A methionine in a surface loop, flanked by an alanine and a glycine, is the landmark of this site on bacterial 2-amino-4-hydroxy-6-hydroxymethyldihydropteridine pyrophosphokinase. A 63-residue minibinder rests its first helix against that loop, while its second helix crosses strand residues and a proline-glycine loop to reach a target helix. All structures here are computed, and each change in binding is a model's assessment of the predicted interface rather than a measurement.

Target sequence: MAAIALGSNLESKFGDREANLEEAVRLIRPLGEVTGVSSFYDTEPVGFLEQPRFLNAALLLETELGPVTLLRELLVVERTMGRERVGAVAKGPRVIDLDLLLYVDAMGRDVVMSTEELVLPHPEMQGRRFVLEPLAEIAPGMVNPVLGLAVMEMLHTLRA

Starting binder sequence: GLLQAMRDLQAATARFDSLKVELYGSGNPSPELRRAVKEAMKAHLKAKNRYVIRLYEWMARNQ

Co-folded model of the target and the binder:
Amino acid sequence: MAAIALGSNLESKFGDREANLEEAVRLIRPLGEVTGVSSFYDTEPVGFLEQPRFLNAALLLETELGPVTLLRELLVVERTMGRERVGAVAKGPRVIDLDLLLYVDAMGRDVVMSTEELVLPHPEMQGRRFVLEPLAEIAPGMVNPVLGLAVMEMLHTLRA
Amino acid sequence: GLLQAMRDLQAATARFDSLKVELYGSGNPSPELRRAVKEAMKAHLKAKNRYVIRLYEWMARNQ
């Protein structure tokens, strides 16, 4: 079971931001069973405010892929869709951005890992309303195992 | 309401934990046991989602 964040703030050959999120969901479906897709949330960009607004969403995927393999497949999806960055700014416009947030393995264990390739739970999710709000729509009780907090609890902390 | 959601979560947690103990103790768990753990995990998350929603609804009404 994996929680995945999606974001888009750039038009592409697929169309507008909404079309980009829909195409990403379509390309993710072969990786397992999509058990939830949030609404699409229109949000202000973080850091570099002169870029276009984001659409953000969250997705739940039941998968037989291990967490590193899943990450690599998500990177293939991004490359397939033509992920681009504008200039040297790390938070610039992009056709699609996919982040692996949380992973529960086949043994029912919340996966905690910290490697050069993958950090789980995602190390910044707890401070990102544009991640937590969509994810709380579809998985409010899913837990960040490092913090010991459910998604709804993390979101409530930001609103406080 | 919230008390029923809490009781449901407690039951789903007990079921999930029991099946995990059986799974961890098996050197070569059967396909049936692996499926049961998977289904109990999904039921546990569903019960947790409902409980958290009810809890925060209750907190909003009582503040």

Each trial mutates the working design, the best binder so far, and is compared with it.

## Trial 1: Aromatics on both helices

F16Y+Y24A+Y56R is predicted to bind much more weakly. In the starting binder, Phe16 lies against target Gly108, Tyr24 hydrogen-bonds to the backbone of target Met107, and Tyr56 covers target Met152, Glu153 and His156. The variant has no reliable placement. Losing rings at both ends of the interface may be responsible, but the mutations cannot be separated.

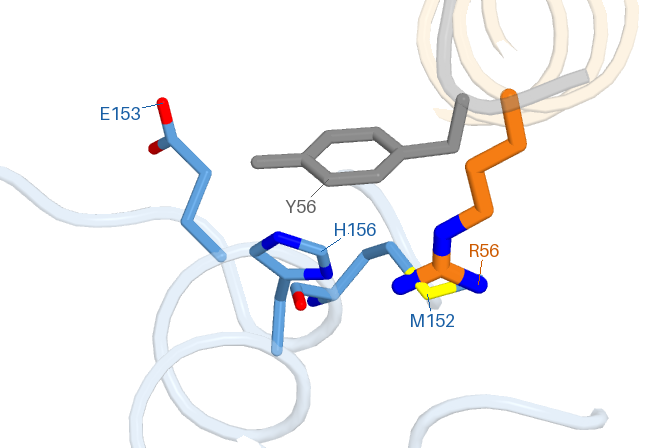
Y56R is overlaid on the earlier pose, with the old side chain gray, the new one orange, and target Met152, Glu153 and His156 blue. Throughout, dashed lines are the polar contacts of just the one model drawn; only those that persist from model to model count as bonds in the text.

## Trial 2: Two tyrosines

L23Y+K48Y also makes predicted binding much weaker. Binder Leu23 and Lys48 originally touch target Met107 and Gly141, respectively, and with tyrosines there the model cannot settle on a complex. One or both rings may be too bulky beside these loops.

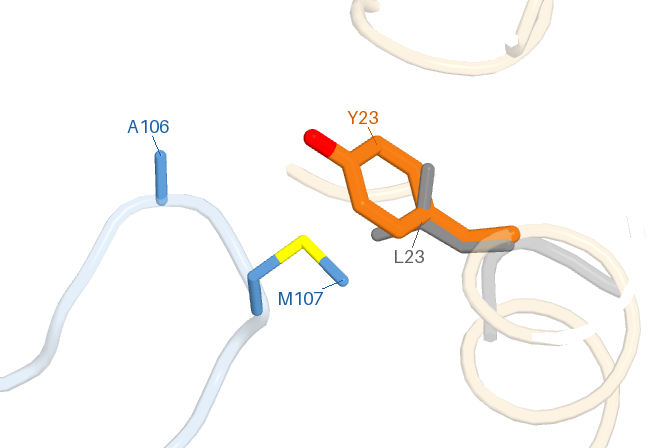
L23Y is laid onto the earlier pose beside target Ala106 and Met107.

## Trial 3: Valines in the second helix

With L45V+N49V, the binder is predicted to bind far more weakly, and its position becomes uncertain. Its Leu45 normally meets target Met142, while Asn49 sits against target Ala139 and Pro140 and hydrogen-bonds to the Gly141 backbone. Valine has less reach than leucine and cannot make asparagine's side-chain hydrogen bond, so either mutation could be costly.

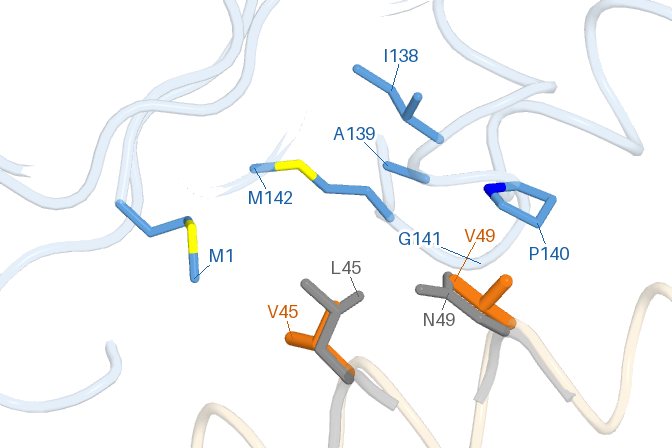
L45V+N49V is superimposed on the earlier pose near target Ala139, Pro140, Gly141 and Met142.

## Trial 4: A charge at position 41

M41R alone is predicted to bind much more weakly. Binder Met41 makes a nonpolar contact with target Val104, whereas the arginine variant yields no dependable pose. In this version of the binder, the charged group may lack a favorable place to sit.

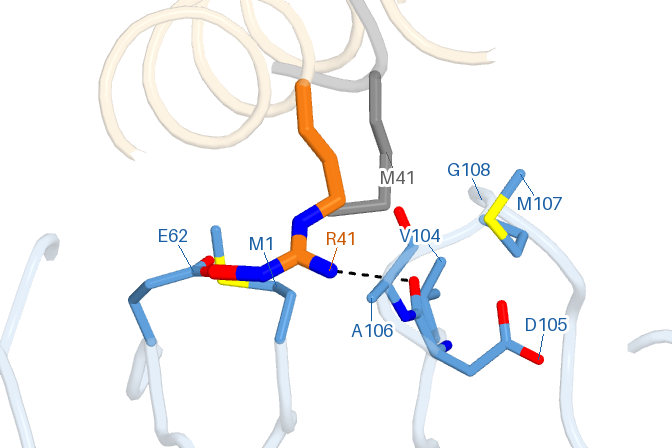
M41R is shown with target Met1, Glu62, Val104 and the Met107 loop.

## Trial 5: Threonine at position 48

K48T weakens predicted binding. Both lysine and threonine touch target Gly141, so the contacts do not explain the difference. Threonine branches close to the backbone and generally suits helices less well, which may contribute.

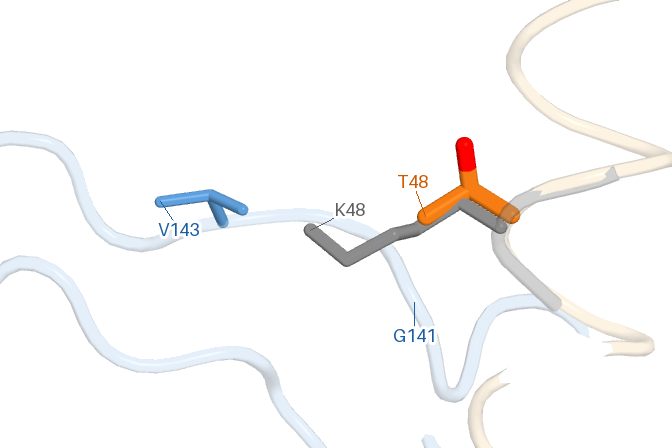
K48T appears beside target Gly141 and Val143.

## Trial 6: An isomer at position 23

L23I is predicted to bind more tightly and replaces the start as the working design. Both side chains rest on target Met107. Since they have the same size and similar hydrophobicity, isoleucine's different branching probably fits the methionine better.

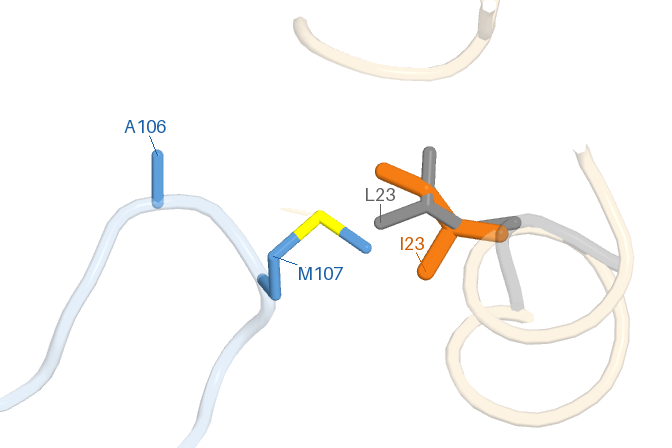
L23I is shown next to target Ala106 and Met107.

## Trial 7: Leucine and tryptophan

I23L+V37W gives much weaker predicted binding. Binder Ile23 contacts target Met107, and Val37 only grazes the target loop from Ala106 to Gly108; after mutation, no convincing complex forms. Leu23 allows a defined pose in the starting design, so the disruption points to tryptophan, which probably needs more room than is available.

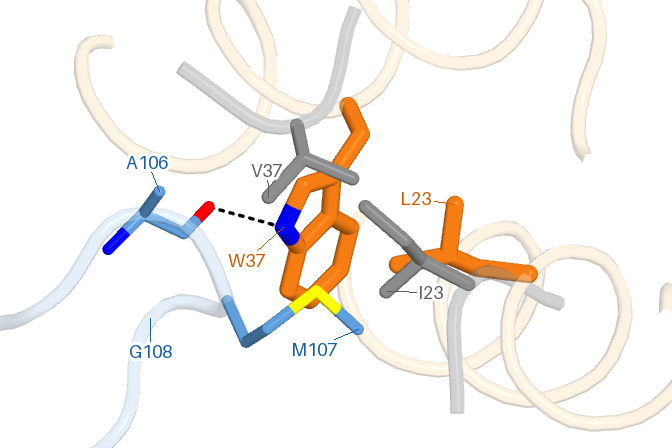
I23L+V37W is drawn with target Ala106, Met107 and Gly108.

## Trial 8: A hydroxyl at position 37

The V37T variant is predicted to bind more weakly. Threonine still brushes target Met107 but loses valine's faint contact with Ala106 and Gly108. The two side chains have nearly the same shape, suggesting that this position prefers a nonpolar group.

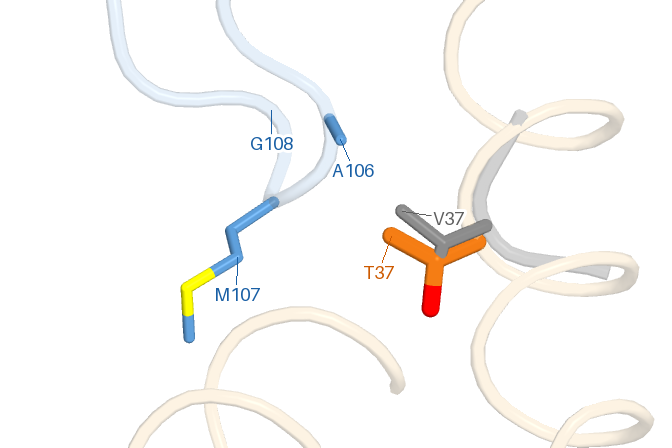
V37T is shown by target Ala106, Met107 and Gly108.

## Trial 9: Alanine at position 37

Predicted binding becomes far weaker with V37A, and the binder can no longer be placed reliably. Valine's light touch on the target's Met107 loop hardly explains so large an effect. Together, the substitutions here suggest a snug nonpolar space that alanine underfills and tryptophan overfills. Val37 stays.

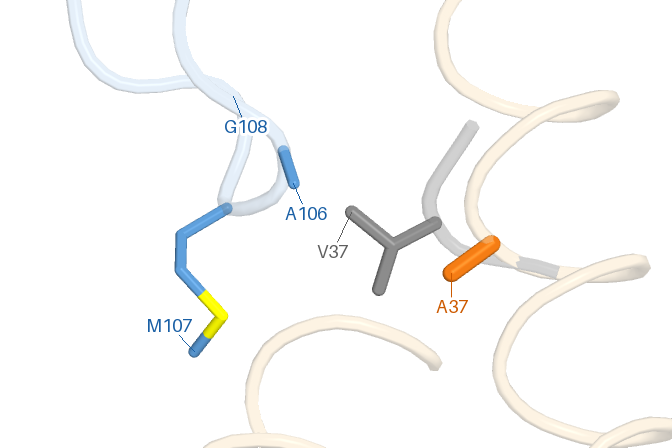
V37A appears with target Ala106, Met107 and Gly108.

## Trial 10: Both ends of the second helix

R34Y+Y56F is predicted to bind more tightly, and both mutations carry forward. Binder Arg34 has no consistent partner, whereas Tyr34 leans on target Ala106. Phe56 keeps tyrosine's contacts with target Met152, Glu153 and His156, and binder Met41 now reaches target Met1. The added packing plausibly helps, although neither mutation is tested alone.

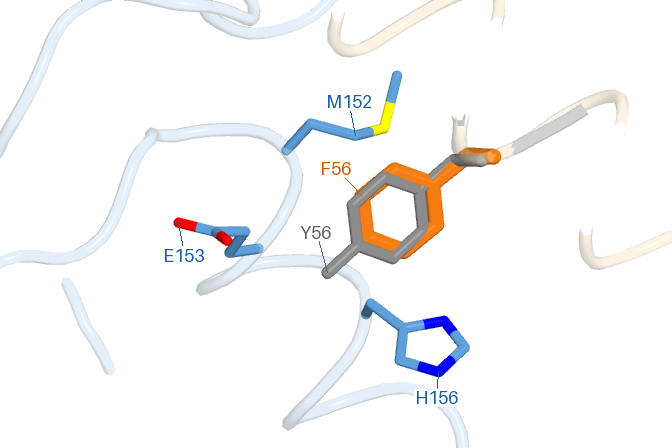
Y56F is shown against target Met152, Glu153 and His156.

## Trial 11: Positions 24, 41 and 48

Y24Q+M41R+K48A tightens predicted binding, and all three mutations join the working design. Binder Gln24 keeps contact with target Met107 and Arg109 and restores the hydrogen bond to the Met107 backbone, which Tyr24 no longer makes at this stage. Arg41 retains packing with target Met1 and Val104 and adds a salt bridge to target Glu62. Ala48 still touches target Gly141. Elsewhere, binder Tyr34 gains contact with target Met107, while binder Leu45 loses target Met1.

M41R alone is strongly unfavorable in trial 4, so its effect appears to depend on the surrounding residues. Here they may let arginine reach the glutamate, but the gain belongs to the combination.

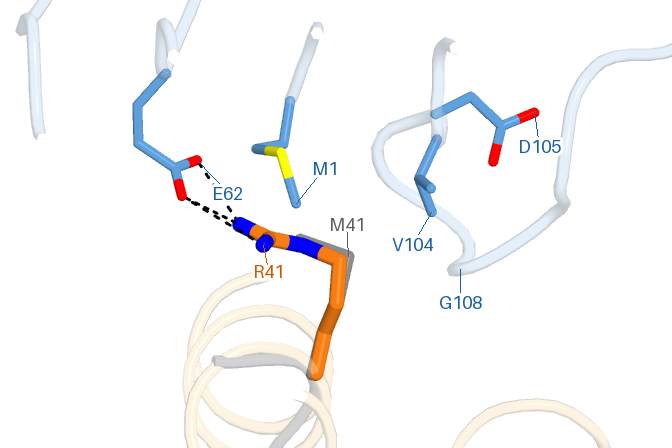
M41R is drawn among target Met1, Glu62 and Val104.

## Trial 12: Histidine and methionine

I23H+R41M is predicted to bind much more weakly. Binder His23 still touches target Met107, and Met41 keeps target Met1 and Val104, but position 41 loses its salt bridge. Binder Gln24 loses its hydrogen bond and its contact with target Arg109, and Tyr34 leaves target Met107.

New salt bridges from binder Lys38 to target Glu62 and Glu64, and a hydrogen bond from binder Tyr34 to Glu64, do not compensate. Histidine's polarity, the missing arginine or both may unsettle the fit around the loop.

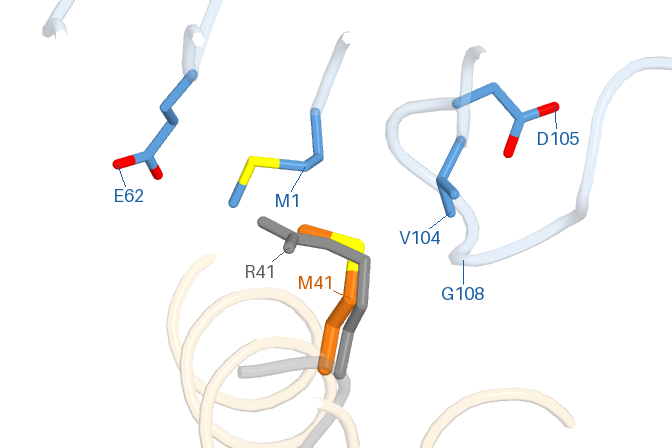
R41M is shown near target Met1, Glu62 and Val104.

## Trial 13: Replacing two phenylalanines

For F16E+F56L, predicted binding is far weaker, with no trustworthy pose. The original rings cover target Gly108 and the target helix bearing Met152, Glu153 and His156. Glutamate puts a charge against a glycine that cannot balance it, and leucine offers less surface than phenylalanine, so both could contribute.

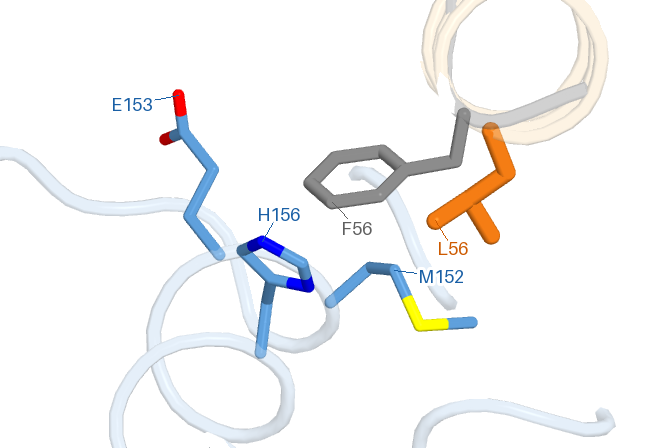
F56L appears beside target Met152, Glu153 and His156.

## Trial 14: Positions 42 and 56

K42Y+F56L is predicted to bind more weakly. Binder Lys42 scarcely reaches target Glu62, while Tyr42 hydrogen-bonds to it and contacts target Met1, as binder Leu45 now does too. However, Leu56 loses target Glu153, and binder Val52 loses target Gly141. Both variants containing Leu56 fall behind, which suggests that the ring matters, though neither isolates it.

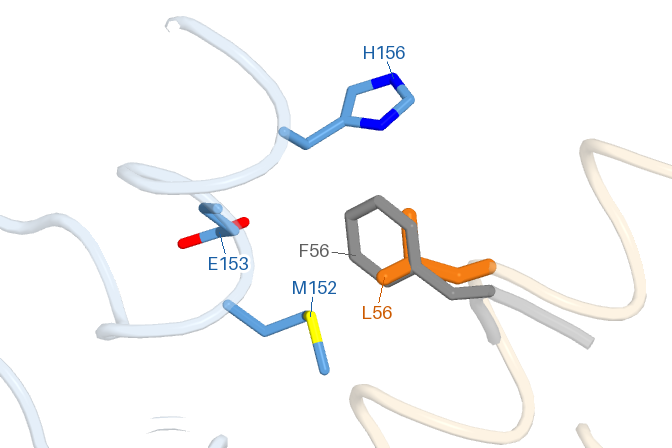
F56L is drawn with target Met152, Glu153 and His156.

## Trial 15: A ring at position 52

V52F leaves predicted binding about the same. Valine touches target Pro140, Gly141 and Met152; phenylalanine keeps Gly141 but exchanges the others for Ala150 and Glu153. The trade seems even, and the working design retains Val52.

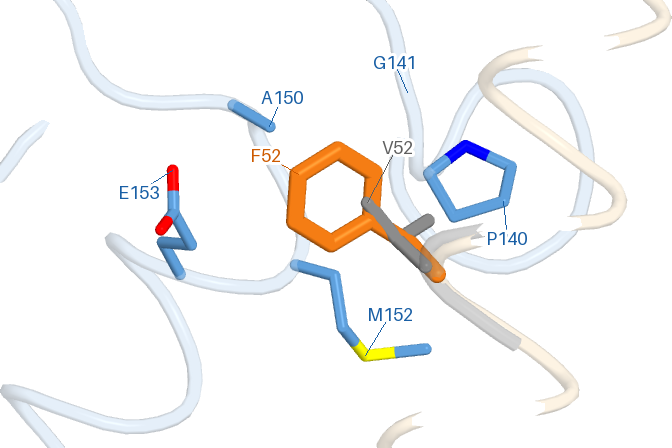
V52F is shown among target Pro140, Gly141, Ala150, Met152 and Glu153.

## Trial 16: The hydroxyl at position 34

Y34F is predicted to bind about as tightly as the working design. Either ring lies against target Ala106 and Met107, suggesting that the hydroxyl adds little. Tyr34 is kept.

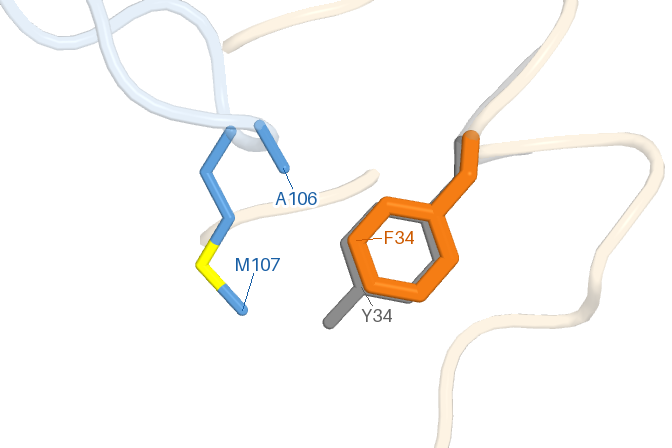
Y34F appears next to target Ala106 and Met107.

## Trial 17: An acid at position 24

With Q24D, predicted binding is essentially unchanged. Aspartate forms a salt bridge with target Arg109 in place of glutamine's packing and its hydrogen bond to the target Met107 backbone. Binder Tyr34 also loses contact with Met107. Gains and losses apparently cancel, and Gln24 remains.

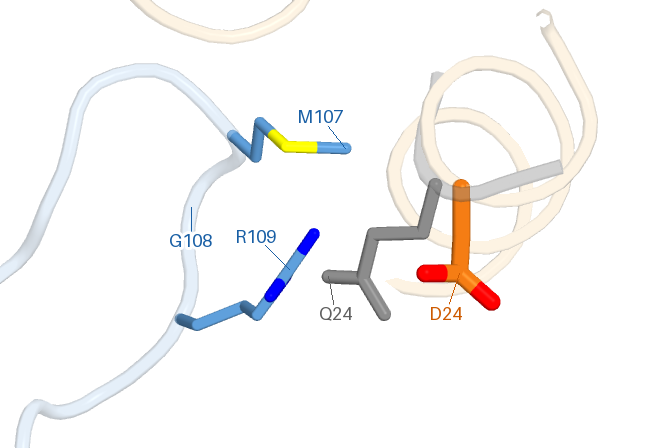
Q24D is shown with target Met107, Gly108 and Arg109.

## What the predictions favor

The best design is the one from trial 11, which differs from the start by L23I+Y24Q+R34Y+M41R+K48A+Y56F. It is predicted to bind much more tightly than the starting binder, and its interface is modelled with confidence.

Final binder sequence: GLLQAMRDLQAATARFDSLKVEIQGSGNPSPELYRAVKEARKAHLKAANRYVIRLFEWMARNQ

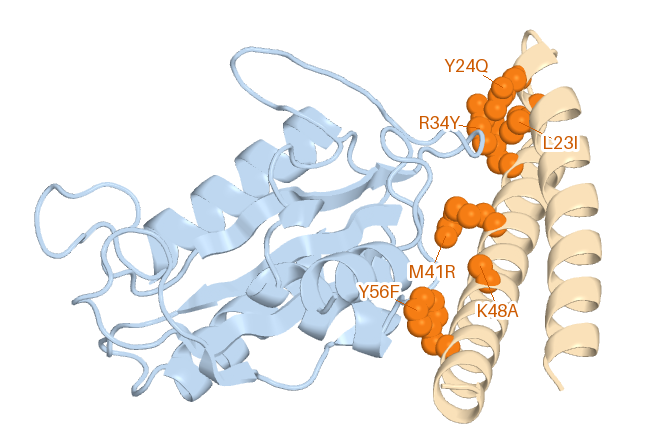
The final complex shows the target in pale blue and the binder in pale orange, with side chains that differ from the start as orange spheres.

Around the target's Met107 loop, the predictions favor closely fitted nonpolar side chains: isoleucine at binder position 23, valine at 37, and rings at 16 and 34, with either tyrosine or phenylalanine serving at 34. Binder Lys20 joins Phe16 against target Gly108. Position 24 can use glutamine to reach the loop backbone or aspartate to pair with target Arg109.

In the middle of the site, the favored design pairs binder Arg41 with target Glu62, although arginine succeeds only alongside other mutations. It keeps Leu45 against target Met142, Asn49 bonded to the target Gly141 backbone, and a small alanine at 48. Farther along, binder Ile53 meets target Pro140, position 52 accepts valine or phenylalanine, and an aromatic ring at 56 covers the target helix.

The predictions argue against shrinking, greatly enlarging or adding polarity to position 37, and against threonine at 48. With less certainty, because these mutations occur in combinations, they also disfavor polar rings at 23, an acid at 16, tyrosine at 48, valines at 45 and 49, and loss of the ring at 56.